# Reshaping an antibody against a DUF3562 protein

The surface covered by this antibody Fv was mostly helical, with a patch of leucine, valine and aromatic side chains beside a run of small alanines, and charged residues at either end. It belongs to the target, a DUF3562 domain-containing protein from Georgenia yuyongxinii. All structures and binding outcomes here were computed, with nothing measured in an assay.

Target sequence: MASRADELHQLDMIIERLAGAHAGTPREHIVATVHAAYARFDASPVRDFVPMLVERAVRRQLGSPVAQAS

Starting antibody: VH: EVQLLESGGGLVQPGGSLRLSCAASGFTLSDYRMSWVRQAPGKGLELVSDIGEKALDSATYYSDSVKDRFTISRDDSKNTLYLQMNSLRAEDTAVYYCTVSVDDPLDYWGQGTLVTVSS VL: DIQLTQSPSSLSASVGDRVTITCRASQSVKFVSYDMLHWYQQKPGKAPKLLIYRASNLQSGVPSRFSGSGSGTDFTLTISSLQPEDFATYYCQHSKLPLGTFGGGTKVEIK

Here is the predicted structure of the unmutated complex.
Amino acid sequence: MASRADELHQLDMIIERLAGAHAGTPREHIVATVHAAYARFDASPVRDFVPMLVERAVRRQLGSPVAQAS
Amino acid sequence: EVQLLESGGGLVQPGGSLRLSCAASGFTLSDYRMSWVRQAPGKGLELVSDIGEKALDSATYYSDSVKDRFTISRDDSKNTLYLQMNSLRAEDTAVYYCTVSVDDPLDYWGQGTLVTVSS
Amino acid sequence: DIQLTQSPSSLSASVGDRVTITCRASQSVKFVSYDMLHWYQQKPGKAPKLLIYRASNLQSGVPSRFSGSGSGTDFTLTISSLQPEDFATYYCQHSKLPLGTFGGGTKVEIK
């Protein structure tokens, strides 16, 4: 229960960090990508590393920040 | 241009099986979340199944109404989405739409294919 | 499991009328600071078409007479001046959790 609120706060920080790193990518796309990754863990009983796993998955999908210089 | 073309609908008896296909063009299907949405005659919309992007391990989800009977899948080499429907029931009668989500909403829809389950 | 209840289920209106349709969620559809609630239009015999995404963002190609508002659990689709081509059924849908669900629809008919 409390860990879900903590997860959401960390996701907001992850979104801000990704937006800064991927300036050429629309913020709404970053949010959608983070959401899609986070939804994978909705039924997971082990949640200690969910924000880290989400960020790792999203970085892989969005690619290198240099790839966003368009 | 994004195009989705469903096929494989038809008349089938209860307990039968049918495989729906959705051929995609204008985008790489495995880069996006894909969904099947159905609409029974005169009724509302029901999201039946999702398959996630390949980069997110192609996670699959099913509504309780079809769980264990339907299987969503895709063939990346053919850029085609599938819905394998087993143990069909009369209540599965509907138009089945293939959809793609670019981000959160269901952005693009096919024209639909009709599945009729009747004795 | 998030249920969406649309009101009204149907309405009759004249060209030029202002139309308001509501969608209420059984629990919040907010993800972080974003409302994961979308609106679709469906005309008879056609596939649905996306109108509004994430509560208030107008999809490309959708006329500006359509607007969306609300947050959390209560959402509204507004058509500021109804046109003949707007007579259709409107659905809300959430994408907060897999699987997203649709509201029951609101049929807008010509008076």

Numbering runs sequentially along each chain. Antibody residues are labelled heavy or light, and all others belong to the target. Each step modified the parent, the best design up to that point.

Step 1. Light phenylalanine 31 went to tyrosine, light valine 32 to alanine and light proline 98 to asparagine. Light Phe31 had nestled among Leu8, Leu11, Val31, Val34, His35 and Tyr38, light Val32 against Asp12 and Ile15, and light Pro98 against Ala39. The prediction: a worse binder. No reliable pose emerged, perhaps because each substitution weakened a nonpolar contact.

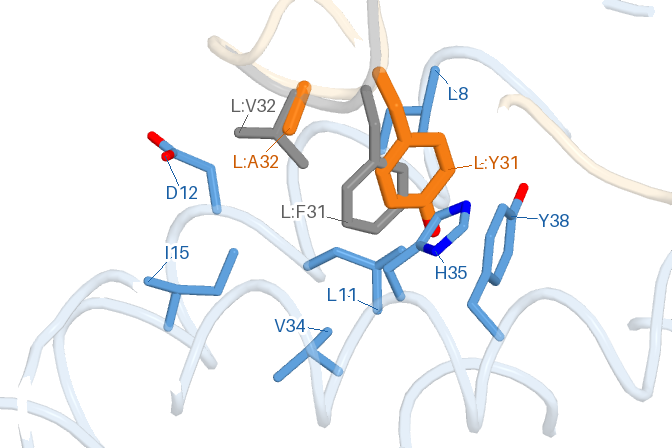
Light Tyr31 and Ala32 overlaid on the parent's pose near Leu8, Ile15 and Tyr38, with old side chains gray, new ones orange and target residues blue. Dashes in these pictures mark polar contacts in a single prediction; the discussion ignores those that don't recur across predictions.

Step 2. Heavy aspartate 103 and light phenylalanine 31 both changed to histidine. The aspartate had hydrogen-bonded to His29 and touched Ala32, while the phenylalanine filled the Leu8 patch. Predicted affinity fell sharply. The model could not place the antibody confidently, and histidine may have been too polar for that patch.

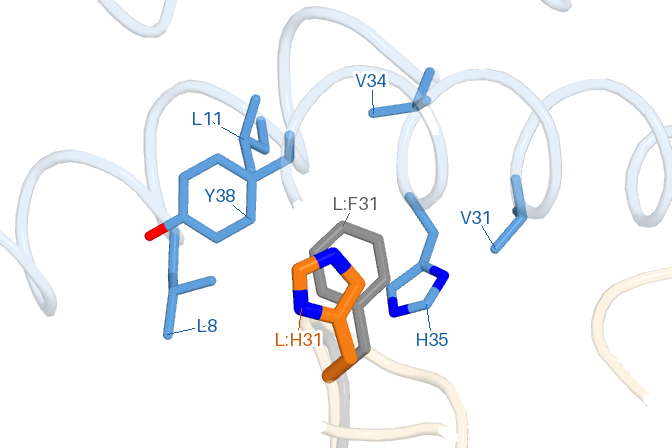
Light His31 overlaid on the parent's pose near Leu8, Leu11 and Tyr38.

Step 3. Heavy aspartate 103 to histidine, beside His29, was now paired with light phenylalanine 31 to tyrosine, in the Leu8 patch. The parent remained much the better predicted binder. The pose was again uncertain, and either substitution could have been responsible.

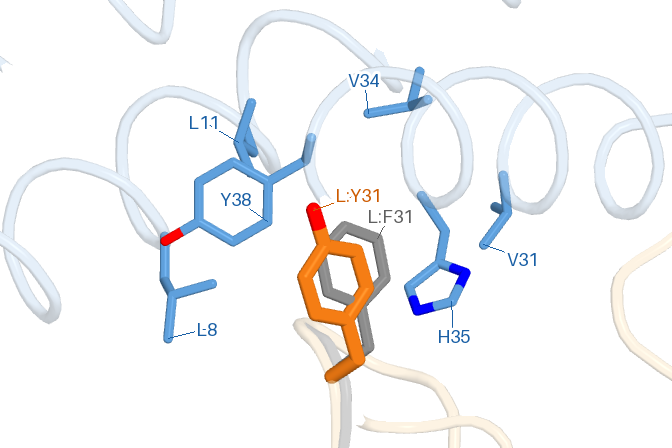
Light Tyr31 overlaid on the parent's pose near Val31, Val34 and His35.

Step 4. Heavy aspartate 57 went to glycine, light phenylalanine 31 to leucine and light tyrosine 34 to phenylalanine. Respectively, they had made a salt bridge with Arg40, filled the Leu8 patch, and hydrogen-bonded to Arg27 while touching Val31. Incorporating these greatly reduced computed affinity. No dependable pose remained, plausibly because a charge, a ring and a hydroxyl disappeared together.

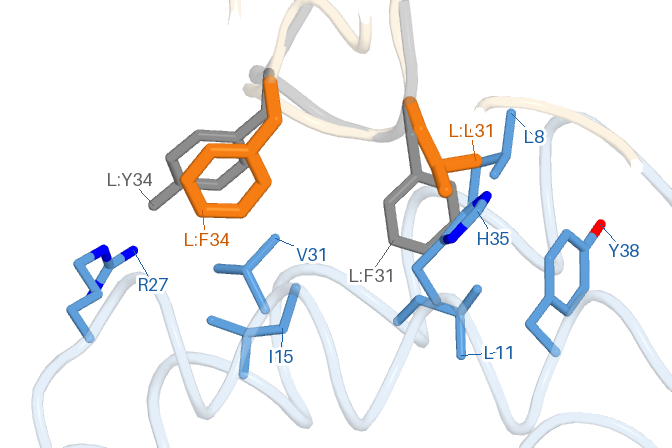
Light Leu31 and Phe34 overlaid on the parent's pose near Leu11, Arg27 and Val31.

Step 5. Light valine 32 changed to lysine, light lysine 96 to glutamine and light proline 98 to phenylalanine. The valine had touched Asp12 and Ile15, the lysine had made a backbone hydrogen bond with His35, and the proline had met Ala39. This left a much weaker predicted binder. Without a trustworthy pose, the cause stayed unclear.

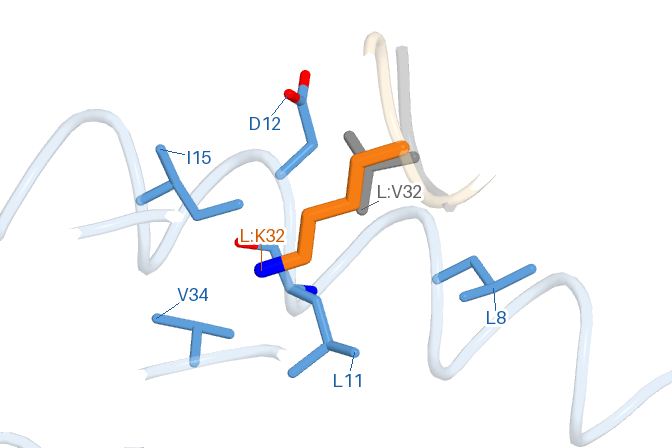
Light Lys32 overlaid on the parent's pose near Asp12 and Ile15.

Step 6. Heavy alanine 55, which rested against Gln61, changed to tryptophan. The prediction: a far better binder, and the new parent. The indole kept Gln61 and reached Thr33, Ala37 and Ala57, while heavy Asp104 gained a hydrogen bond to His35. The broad ring probably covered surface that alanine could not reach.

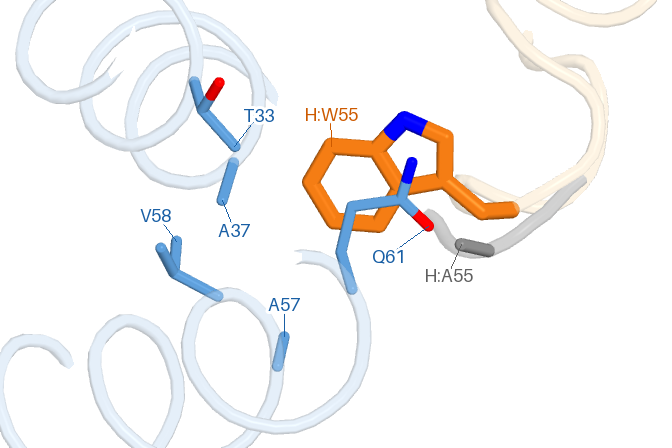
Heavy alanine 55 to tryptophan, with Thr33, Ala37, Ala57 and Gln61.

Step 7. Heavy aspartate 103 went to glycine and heavy aspartate 104 to asparagine. They had hydrogen-bonded to His29 and His35, respectively. Modelled affinity dropped steeply. Heavy Gly103 only grazed Ala32, heavy Asn104 leaned on it, and light Val32 lost Ile15. Giving up both hydrogen bonds with little in return was the likely cost.

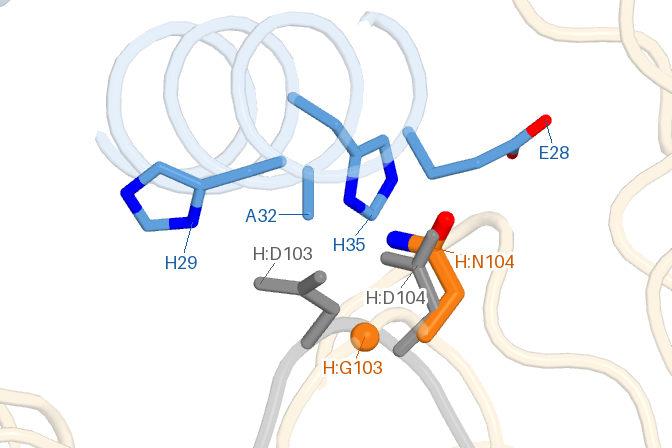
Heavy Gly103 and Asn104 with His29, Ala32 and His35.

Step 8. Heavy glutamate 53, by now just brushing Ala36, went to leucine, and heavy aspartate 103, at His29 and Ala32, to tyrosine. The parent stayed the better predicted binder. The leucine added no contact, and the tyrosine lay against Glu28, His29 and Ala32. That wider reach apparently did not repay the lost hydrogen bond.

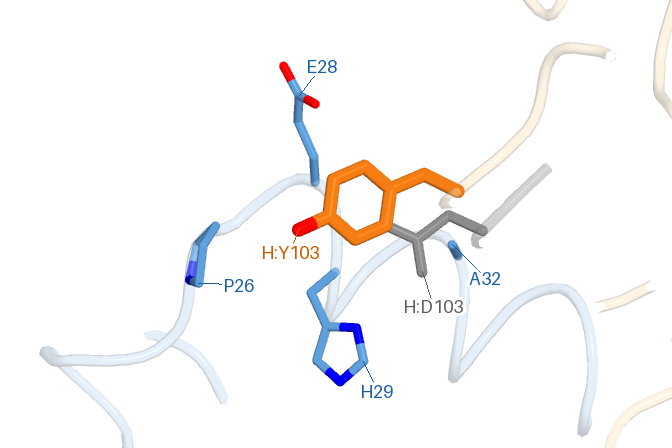
Heavy aspartate 103 to tyrosine, with Glu28, His29 and Ala32.

Step 9. Heavy tryptophan 55 changed to lysine, heavy leucine 56 to phenylalanine and light serine 95 to threonine. The tryptophan had spanned Thr33 to Gln61, and the leucine had touched Ala36, Ala37 and Arg40. The leucine and serine also made backbone hydrogen bonds with Arg40 and His35, respectively. These substitutions cut expected affinity severely. The pose became unreliable, possibly from disturbed packing around Ala37.

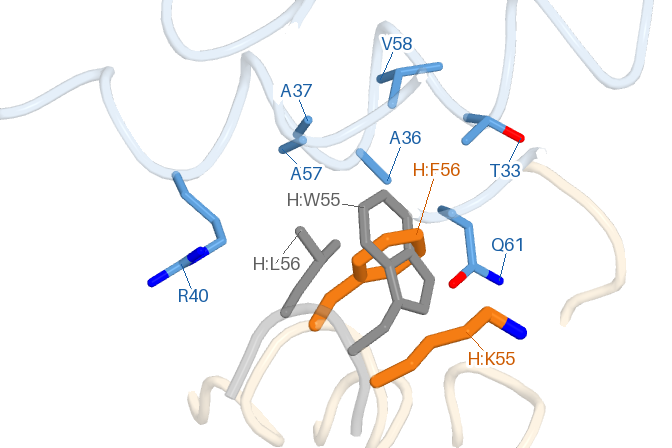
Heavy Lys55 and Phe56 overlaid on the parent's pose near Thr33, Ala37 and Arg40.

Step 10. Heavy aspartate 57, the salt-bridge partner of Arg40, went to leucine, and light phenylalanine 31, in the Leu8 patch, to proline. The result was a far weaker predicted binder. No convincing pose was found. Leucine cannot pair with a charge, and proline probably left the patch underfilled.

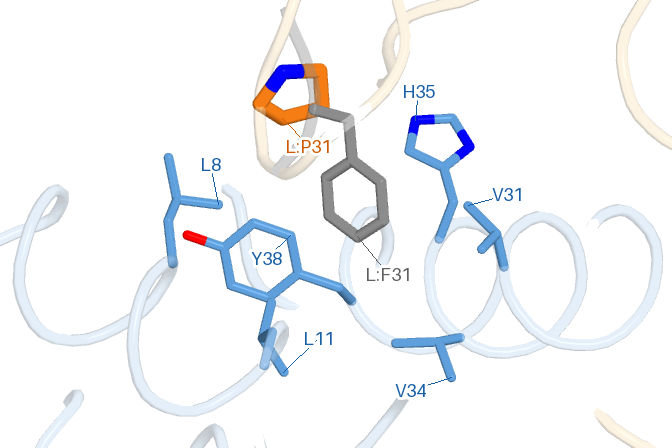
Light Pro31 overlaid on the parent's pose near Leu8, Val34 and Tyr38.

Step 11. Heavy leucine 56 went to glutamine, heavy alanine 59 to leucine and light phenylalanine 31 to leucine. The first had covered Ala36, Ala37 and Arg40, the second had skimmed Arg40, and the third had occupied the Leu8 patch. The prediction: a much worse binder. Its placement was uncertain, perhaps because both chains lost nonpolar packing.

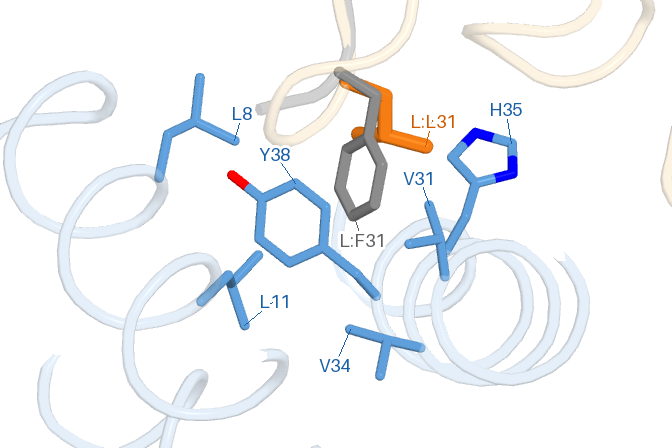
Light Leu31 overlaid on the parent's pose near Leu8, Leu11 and Val34.

Step 12. Heavy aspartate 103 changed to glycine, light phenylalanine 31 to histidine and light leucine 97 to isoleucine. Their contacts had included His29, the Leu8 patch and Asp42, respectively. Computed affinity decreased greatly. The pose was unresolved, as in every variant that replaced light Phe31, though that residue was never changed alone.

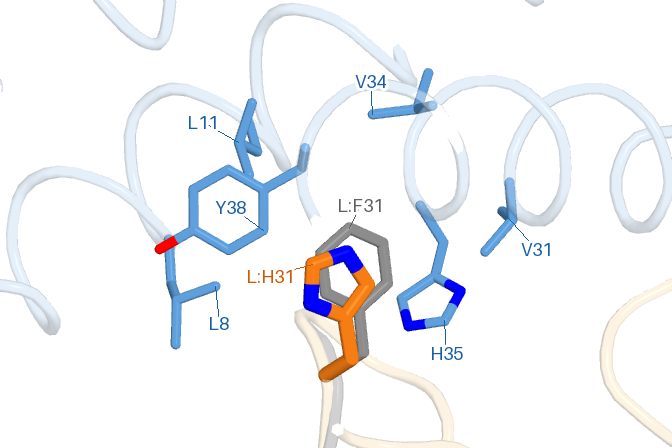
Light His31 overlaid on the parent's pose near Val31, His35 and Tyr38.

Step 13. Heavy tryptophan 55 went to serine, heavy aspartate 103 to isoleucine and light tyrosine 34 to isoleucine. The tryptophan had covered Thr33, Ala37, Ala57 and Gln61, the aspartate His29 and Ala32, and the tyrosine Val31. The variant outperformed the parent in the prediction and replaced it. The pose shifted, with heavy Ser55 just reaching Arg60, heavy Ile103 against His29 and Ala32, and light Ile34 against Glu28, Val31 and Ala32. Arg40 traded its salt bridge with heavy Asp57 for one with heavy Asp50, and packed against heavy Arg33 despite their like charges. Heavy Leu56 lost Ala36 and its backbone bond with Arg40. Nonpolar packing around Ala32 may have helped, but no substitution could be credited alone.

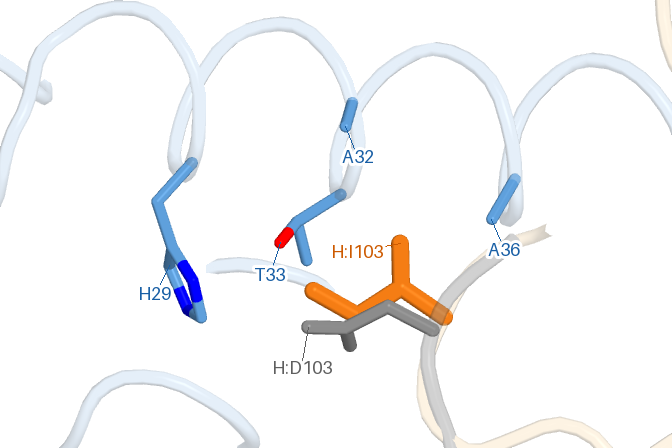
Heavy aspartate 103 to isoleucine near His29 and Ala32, with the old antibody overlaid on the new pose.

Step 14. Heavy valine 102, which had no lasting target contact, went to tryptophan, and light serine 33, at the fringe of Arg27 and Val31, to tyrosine. Incorporating the pair boosted predicted affinity, and both were carried forward. Light Tyr33 lay against Arg27 and Val31 and hydrogen-bonded to the Glu28 backbone, while light Pro98 regained Ala39. Heavy Trp102 made no stable contact, so the tyrosine seemed the likelier contributor, though neither was tried separately.

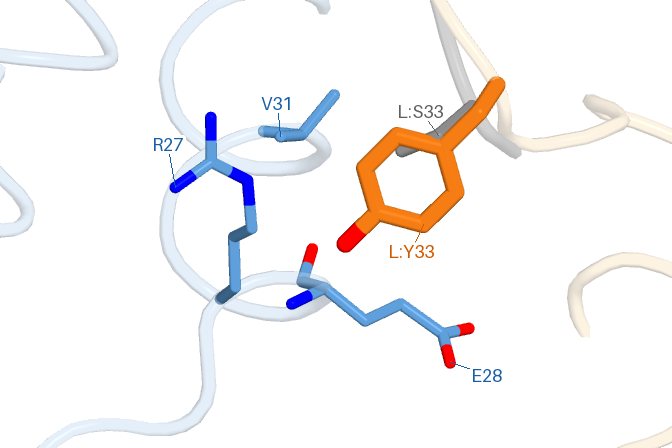
Light serine 33 to tyrosine, with Arg27, Glu28 and Val31.

Step 15. Heavy aspartate 50, paired with Arg40, changed to glutamate. This left a much weaker predicted binder. The salt bridge survived, but Arg40 lost its backbone hydrogen bond with heavy Ala59 and its packing with heavy Tyr61. The extra methylene probably nudged the arginine away from those partners.

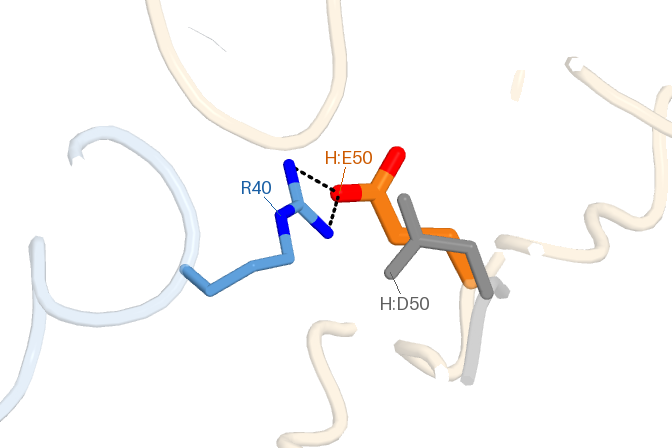
Heavy aspartate 50 to glutamate, with Arg40.

Step 16. Heavy isoleucine 103, lying against His29 and Ala32, changed to phenylalanine. The prediction: a far worse binder. The ring kept His29 but lost Ala32, suggesting that it fitted this spot less snugly than a compact branched chain.

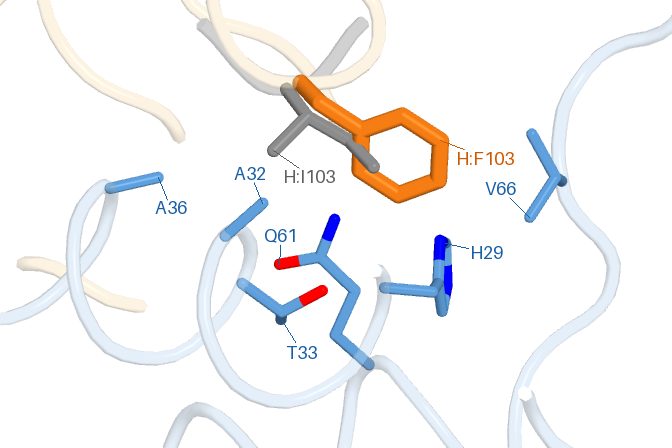
Heavy isoleucine 103 to phenylalanine, with His29, Ala32 and Thr33.

Step 17. Heavy arginine 33 went to lysine and heavy leucine 56 to tyrosine. The arginine had lain along Arg40, and the leucine among Ala37, Arg40, Phe41 and Ala57. Expected affinity fell heavily. The lysine kept the like charge near Arg40 without the packing, and the tyrosine held no lasting contact. Either loss could have explained the drop.

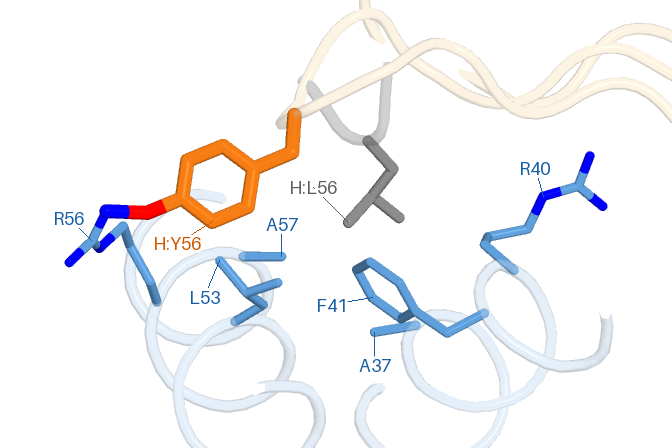
Heavy leucine 56 to tyrosine, with Ala37, Arg40, Phe41 and Ala57.

Step 18. Heavy glycine 52, at the edge of Arg40, changed to glutamate. The parent was by far the better predicted binder. The glutamate formed a salt bridge with Arg40, but the pose shifted. Arg40 lost its bridge to heavy Asp50 and its packing with heavy Arg33, and heavy Leu56 left Ala57. The new charge apparently competed with the existing arrangement.

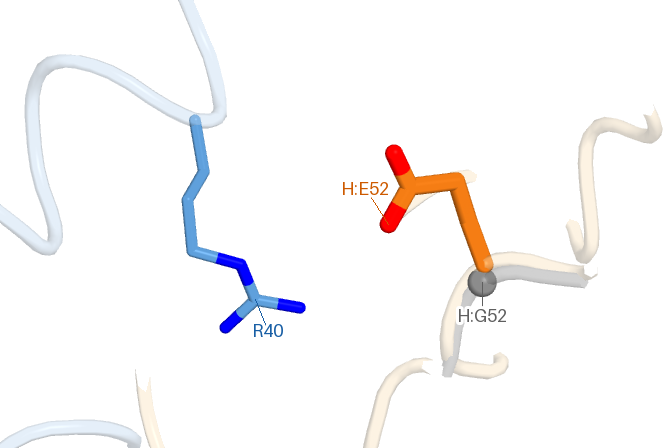
Heavy glycine 52 to glutamate near Arg40, with the old antibody overlaid on the new pose.

The best design came from step 14. It differed from the start by heavy Ser55, Trp102 and Ile103 and light Tyr33 and Ile34, and was predicted to bind far better, with a confidently modelled interface.

Final antibody: VH: EVQLLESGGGLVQPGGSLRLSCAASGFTLSDYRMSWVRQAPGKGLELVSDIGEKSLDSATYYSDSVKDRFTISRDDSKNTLYLQMNSLRAEDTAVYYCTVSWIDPLDYWGQGTLVTVSS VL: DIQLTQSPSSLSASVGDRVTITCRASQSVKFVYIDMLHWYQQKPGKAPKLLIYRASNLQSGVPSRFSGSGSGTDFTLTISSLQPEDFATYYCQHSKLPLGTFGGGTKVEIK

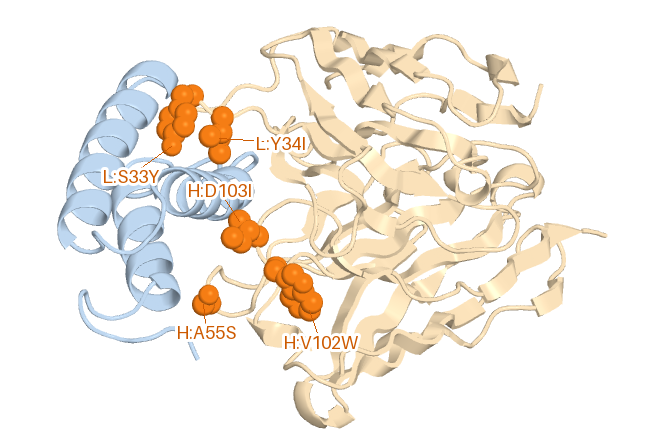
The final complex, with the target pale blue, the antibody pale orange and side chains differing from the start as orange spheres.

On the light chain, the predictions favored phenylalanine at 31 for the patch running from Leu8 to Tyr38. Smaller or more polar replacements accompanied losses, though always alongside other substitutions. The best design also had tyrosine at light 33 and isoleucine at light 34 over the Arg27 to Ala32 stretch, with light Arg54 pairing with Glu28.

On the heavy chain, they favored isoleucine over an aromatic ring at 103, and retained leucine at 56 against Ala37 and Phe41. Tryptophan at heavy 55 helped in the earlier pose but was dispensable in the later one. Arg40 was best held by heavy Asp50, Arg33, Ala59 and Tyr61 together. The predictions argued against lengthening the acid at heavy 50 or adding one at heavy 52, since even variants with a salt bridge fared poorly when the surrounding contacts were lost.